# A minibinder on the helical face of a Pseudomonas mobilization protein

The surface covered by this binder was a largely helical face of a Pseudomonas mobilization protein, where leucines and valines lay among charged side chains. The binder was a 94-residue helical minibinder. Every structure and binding outcome described here was predicted by computer, and none was measured.

Target sequence: MQSKSVKKHLSDEIKATEAHVKSAKLEKTRALHTRKLDLLNSLQRYVERTASKEDALLADVVNDLLQSCGLLDKNKTFRDLGPADAAP

Starting binder: SLEALIESKWAKANAEERDTLSLAAEFVASFLIPRPNNLKHAEIVIKTMKKQLKKYAKEADPDRLEFNKDEAEELKKRLKKTEKEVKAAKAAHQ

Predicted starting complex, target first:
């Protein structure tokens, strides 16, 4: 039984979004994919613990949304999503 | 709800900030990987993915049609994989 870690999921989304930036036919489409890419890079820095202040504010929004949906426990961050591990 | 949370947290956000946060909420609601050992979470994610695909299909703004098509293609692939993983997890145990 397998699931992707948050790091792997973010890496996959970043690669797909980079490809869409390059292949977009319309400027408005390219701009939207670029905006998504910027958000994903901020979240990746948060997961890798190199987030700026602005990145951390965005990550707080993501954590709040996940908690409000019932997908994340109140005292956790989305860095904790993925396969459970026996080690602390 | 997501919309209510956005309105309460960012009541004073400018239009660009609101657009950015709405895109982030779209990402969160649609794209996170379910955990195999939590069927309830996986079902919420699948339901959210299906809802988002319907939203992309009903898009009326011509400036978003190409972007939504790109996003729907990726989301369909992810939904198919997630449904397979949930079905396998149900067969093995919850």
């Amino acid at each position: 039984m397998q699931s992707k870690s948050v790091k792997k999921h973010l890496s996959d989304e970043i690669k797909a979004t980079e490809a869409h930036v390059k292949s977009a036919k319309l400027e408005k489409t390219r701009a939207l994919h670029t905006r998504k890419l910027d958000l994903l890079n901020s979240l990746q820095r948060y997961v890798e613990r190199t987030a700026s202040k602005e990145d951390a504010l965005l990550a707080d929004v993501v954590n709040d949304l996940l908690q409000s949906c019932g997908l994340l426990d109140k005292n956790k961050t989305f860095r904790d999503l993925g396969p459970a591990d026996a080690a602390p | 709800s997501l919309e209510a949370l956005i309105e309460s947290k960012w009541a004073k956000a400018n239009a660009e900030e609101r657009d950015t946060l709405s895109l982030a909420a779209e990402f969160v609601a649609s794209f996170l990987i379910p955990r195999p050992n939590n069927l309830k979470h996986a079902e919420i994610v699948i339901k959210t993915m299906k809802k988002q695909l319907k939203k992309y299909a009903k898009e009326a703004d011509p400036d978003r049609l190409e972007f939504n098509k790109d996003e729907a293609e990726e989301l369909k692939k992810r939904l198919k994989k997630t449904e397979k993983e949930v079905k396998a997890a149900k067969a093995a145990h919850q």

At the outset, the binder's first helix lay against target D64, L65 and C69. Its second ran past target R35, L40, L43, V62 and L66, its third touched L71, and its fourth made many polar contacts. Each mutant was compared with the parent sequence, meaning the best design up to that point. Substitutions always refer to the binder.

## The second and fourth helices

The F31Y mutant was a predicted regression from the parent sequence. F31, in the second helix, had no steady contact with the target, whereas the tyrosine lay against target E13. Meanwhile binder I33 lost target H9, and binder E66 stopped packing against target K25. The new contact apparently did not repay these losses.

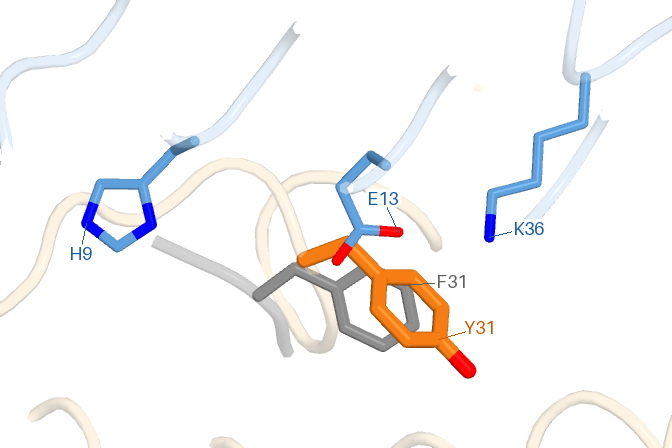
F31Y near target H9, E13 and K36, with the old side chain gray, the new one orange and target residues blue. Each close-up shows one of several predicted models, with close polar atoms joined by dashes; the discussion ignores those that don't recur across predictions.

Adding T20V/P36G was expected to weaken binding. Valine lacks the hydroxyl of T20, and it exchanged a hydrogen bond to target R35 for packing on target V61 as the binder shifted. In the following loop, P36 had grazed target Q2 and S3, while glycine held no contact. Either the lost hydrogen bond or a floppier loop could have been responsible.

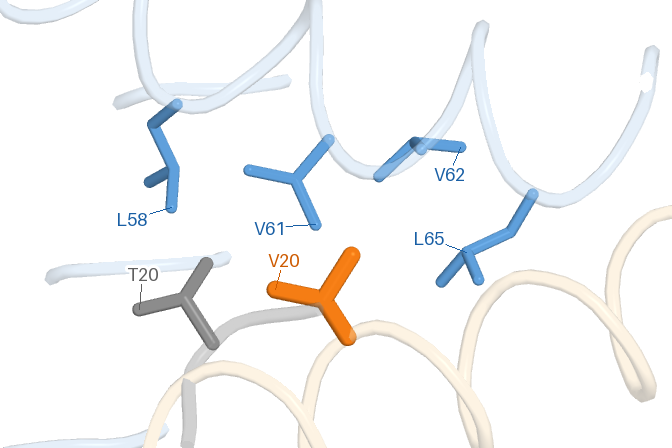
T20V with target L58, V61, V62 and L65, the old binder superposed on the new pose.

With K69M/T82R, both in the fourth helix, the modelled association improved. Neither K69 nor its replacement engaged the target. T82 had not either, but the longer arginine formed a salt bridge with target E13, despite lying near target K36. The binder also moved, pairing its E26 with that lysine. The new charge pairs plausibly helped, although neither substitution was tested alone. Both entered the parent sequence.

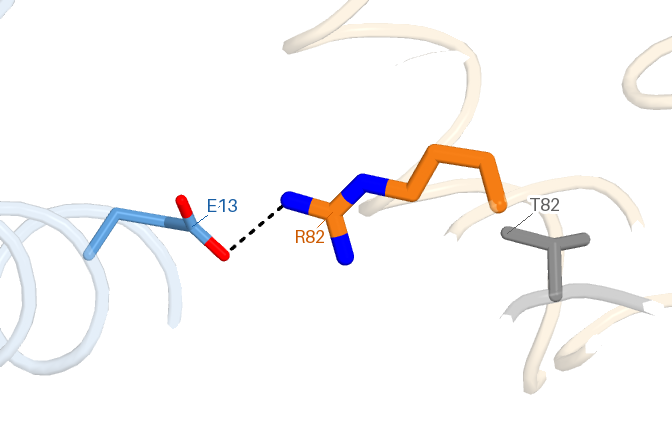
T82R and target E13, with the old binder overlaid on the new pose.

The F27E/R78K mutant was predicted to bind far worse than its parent. F27, in the second helix, had nestled among target V6, H9, L10, L43 and V62. Glutamate gave these up, touching target L40 and pairing with K36, but approaching the like charge of E13. In the fourth helix, R78 had sat against target K36, whereas lysine bridged to E13. The likeliest problem was a carboxylate placed at a mostly hydrophobic site.

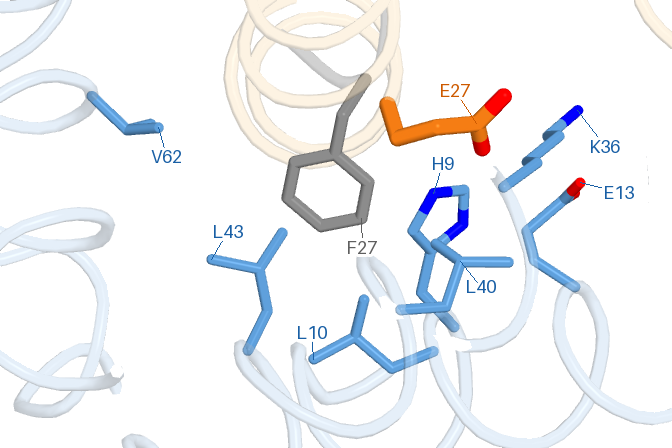
F27E among target H9, L10, E13, K36, L40, L43 and V62.

L2I/F27L was binding-neutral in the model. In the first helix, isoleucine kept the backbone hydrogen bond to target S68 and the packing on C69, and added packing on S68. Leucine at 27 only brushed target H9 and L43, but the binder resettled, bringing its L21 onto target V61 and its F31 onto target F78. A smaller hydrophobe thus seemed tolerable, at least in this pair. The parent was retained.

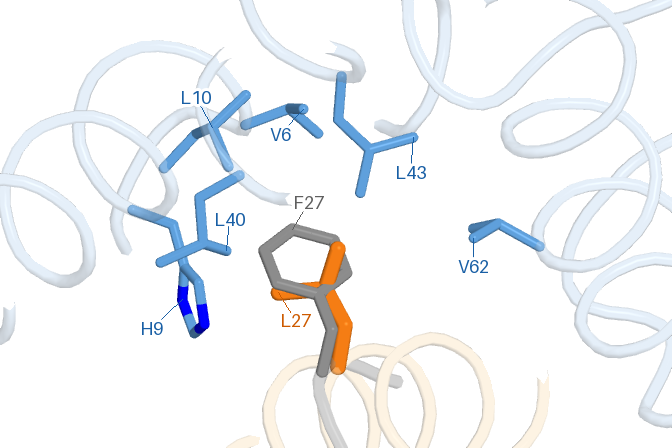
F27L with target V6, H9, L10, L40, L43 and V62.

## Around the target's N-terminus

The A89L mutant was predicted to leave the binder much less able to bind. A89, late in the fourth helix, had scarcely reached target M1, and leucine made no lasting contact. The pose nevertheless changed, separating binder F27 from target H9 and binder V28 from target V62. The local contacts did not explain so large an effect.

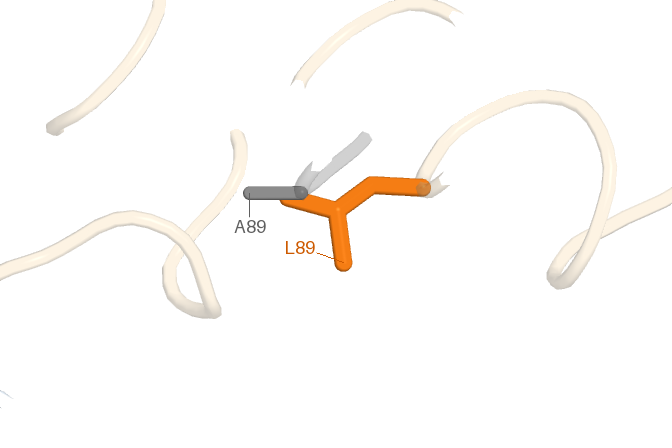
A89L, with the old binder superposed on the new pose and no target residue near enough to draw.

L32K was a large computed step back from the parent. L32, toward the end of the second helix, had rested on target L71, while lysine found no steady partner. The binder shifted, and its L2 came off target C69. A charged side chain was probably a poor replacement in a leucine-to-leucine contact.

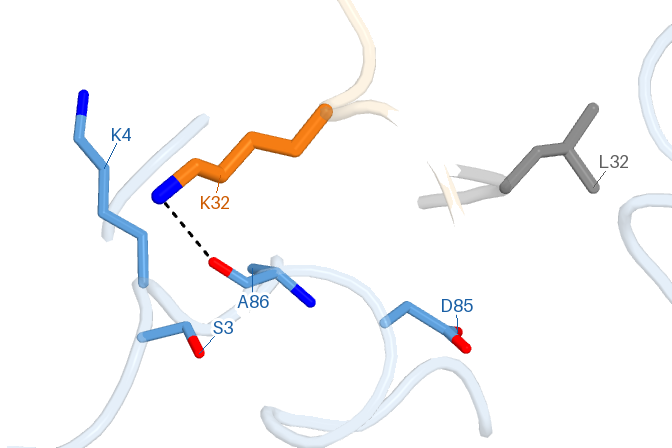
L32K with target S3, K4, D85 and A86, the old binder overlaid on the new pose.

Adding P34D was expected to tighten binding. At the end of the second helix, proline had lain against target M1 and S3. Aspartate packed against S3 and K4 and hydrogen-bonded to the K4 backbone, something a proline side chain cannot do. Binder K9 and L21 also gained contact with target V61. Polar contact with the target's exposed backbone may have contributed to the gain, and D34 was carried forward.

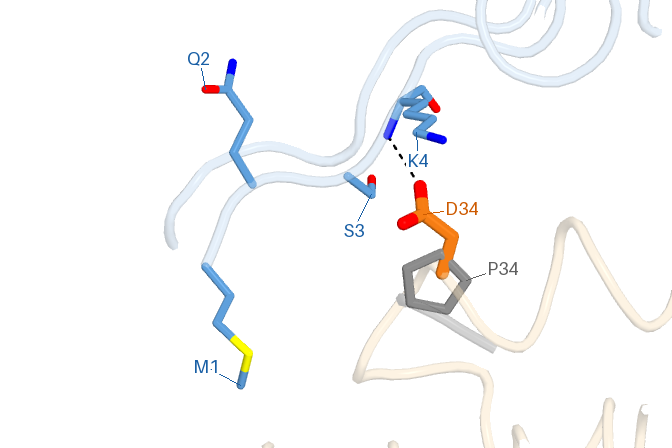
P34D beside target M1, Q2, S3 and K4.

## Near target R35 and the flanking contacts

With L21M/L23I, both in the second helix, the predicted association deteriorated. L21 had packed on target V61, which methionine hardly reached. Isoleucine at 23 kept the leucine's contacts with target K36 and L39. Binder K9 also lost V61, and binder F27 lost target L40. Looser packing around V61 was a plausible cause, though the pair did not isolate it.

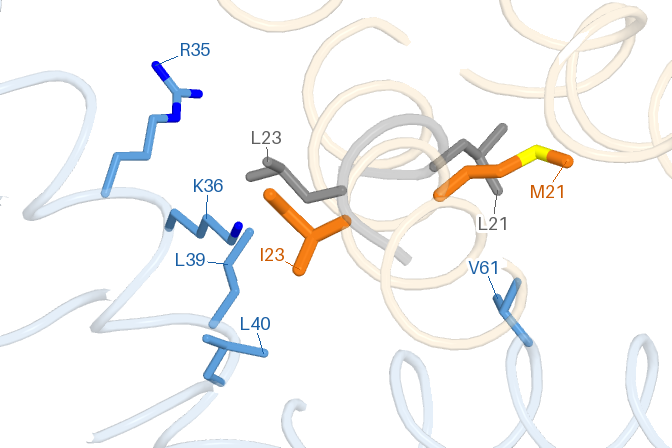
L21M/L23I with target R35, K36, L39, L40 and V61.

The R64E/E85F mutant, altered twice in the fourth helix, was computed to be a far worse binder than the parent. R64 had packed on target L32 and R35 despite the like charge, and glutamate instead formed a salt bridge with target K28. Phenylalanine at 85 lay on target M1, which E85 had only skimmed. These looked like local gains, but binder L2, L5 and I6 lost contacts with target S68, D64 and L65, respectively. Loosening the first helix may have outweighed them.

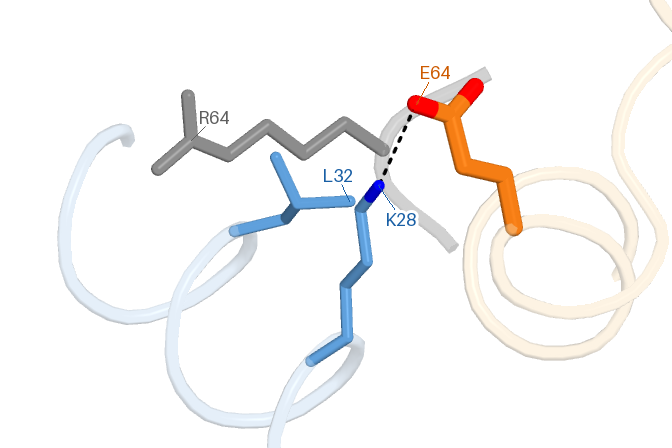
R64E with target K28 and L32, the old binder superposed on the new pose.

D19N/D34A hindered binding in the model. Early in the second helix, asparagine packed on target R35, which D19 had only just touched, but it carried no complementary charge. Alanine at 34 lost the hydrogen bond to the target's K4 backbone and barely reached S3. Removing either aspartate could have accounted for the decline.

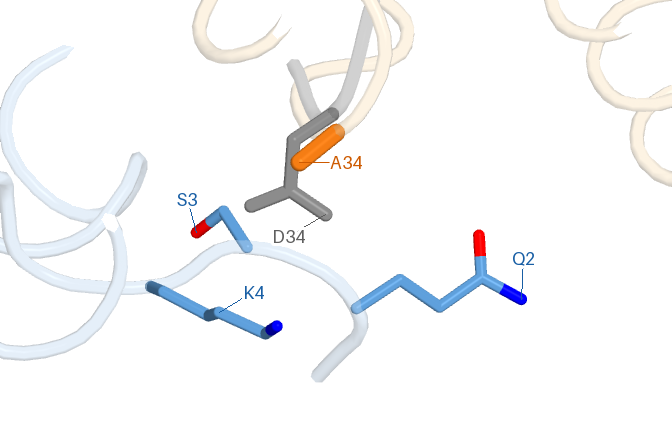
D34A beside target Q2, S3 and K4.

The D19R mutant was predicted to be less able to bind. It replaced a glancing contact with target R35 by a close approach of two positive charges, and binder D34 lost its hydrogen bond to target K4. Repulsion was the natural reading, suggesting that even a lightly engaged aspartate suited this neighborhood better.

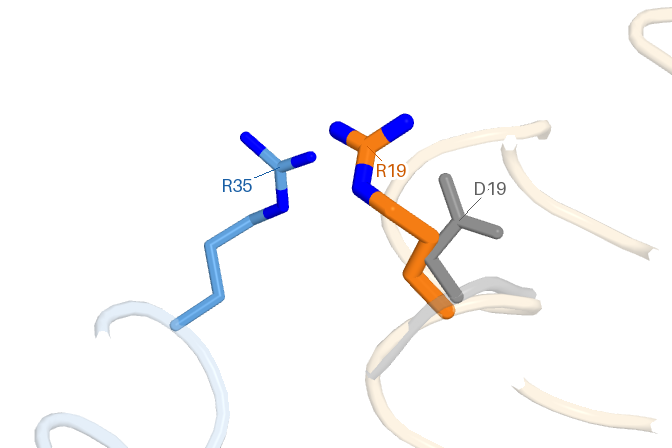
D19R and target R35.

N38P/M49L brought essentially no predicted change from the parent. N38, in the loop after the second helix, had touched target L71. Proline did not, but binder L32 picked up that contact, perhaps compensating. Position 49, in the third helix, stayed out of the interface with either side chain. Binder D34 also lost its hydrogen bond to target K4, so that bond appeared dispensable here. Neither substitution was kept.

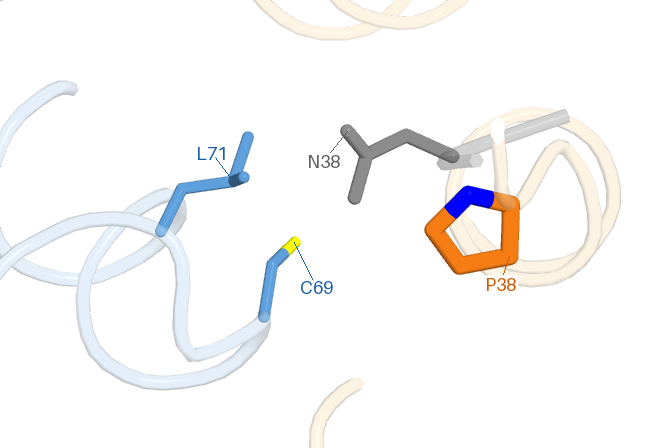
N38P with target C69 and L71.

Adding D19N/F67L was expected to make binding weaker. Asparagine, like aspartate, merely grazed target R35. In the fourth helix, F67 had spread across target L32, H33 and K36, whereas the smaller leucine held none of them. Losing the ring probably mattered, but D19N had appeared in another weakened mutant and could have shared the cost.

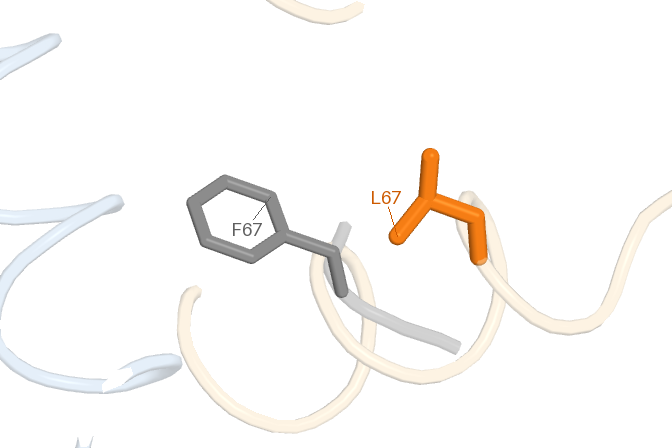
F67L, with the old binder overlaid on the new pose and no target residue within drawing distance.

## The middle of the second helix

With A24I/A25L, the modelled association improved. A24 had fallen just short of firm contact with target L39, L58, V61 and V62, and A25 likewise with L65. Isoleucine now packed on L39, L58 and V61, and leucine on L65, although binder L21 let go of V61. The larger side chains seemed to fill hydrophobic space that the alanines had left open. Their separate contributions were unknown, and both joined the parent sequence.

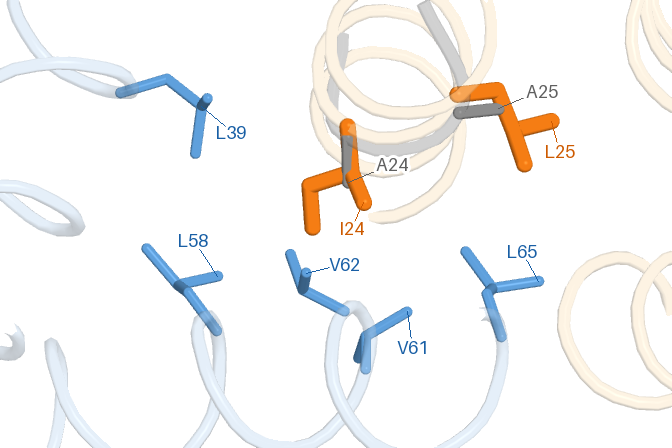
A24I/A25L with target L39, L58, V61, V62 and L65.

The L23I mutant was predicted to bind about as well as this parent. Both isomers packed on target K36 and L39, and binder T20 gained contact with L39 as I24 lost it. This tolerance hinted that L21M had been the costly half of L21M/L23I, though the parents differed. Leucine was retained.

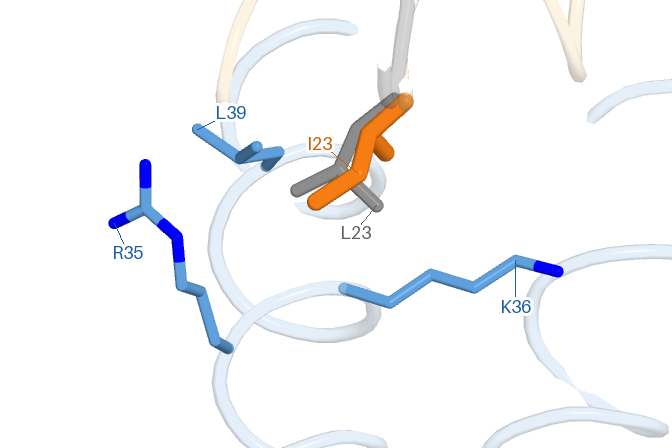
L23I with target R35, K36 and L39.

## What the target wants from a binder

The best design carried A24I/A25L/P34D/K69M/T82R and was predicted to bind far better than the starting binder, with a confidently modelled interface.

Final binder: SLEALIESKWAKANAEERDTLSLILEFVASFLIDRPNNLKHAEIVIKTMKKQLKKYAKEADPDRLEFNMDEAEELKKRLKKREKEVKAAKAAHQ

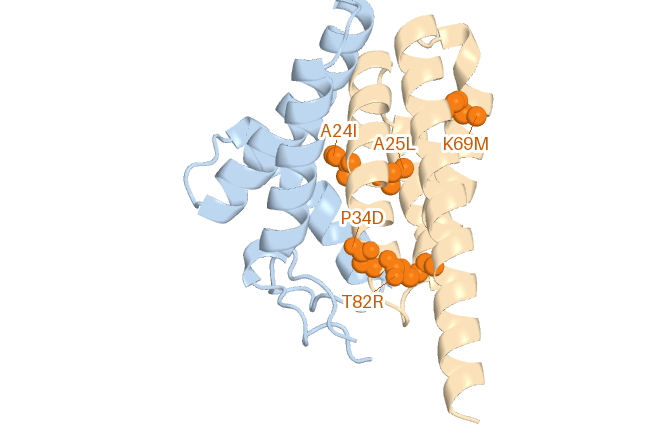
The final complex, with the target pale blue, the binder pale orange and side chains that differ from the start shown as orange spheres.

Above all, the predictions favored a hydrophobic face on the second helix. Binder I24, L25 and V28 covered target L39, L58, V61, V62 and L65, while F27 and F31 lay around target V6 and H9. Leucine or isoleucine served at 23, and leucine suited 32, near target C69 and L71. On the flanks, binder L2, L5 and I6 covered target L65 and C69, and F67 rested on target L32 and H33.

Around this core, the models favored complementary charges: binder K9 with target D64, D19 with R35, E26 and E71 with K36, and D63 with K28. Aspartate at 34 and arginine at 82 arrived with predicted gains, though neither held a steady contact in the final model.

The predictions argued against lysine at 32, arginine at 19, tyrosine at 31 and leucine at 89. Less certainly, because they came in pairs, they disfavored a charge at 27 and a smaller side chain at 67. A new salt bridge was no guarantee of better predicted binding when packing was lost elsewhere.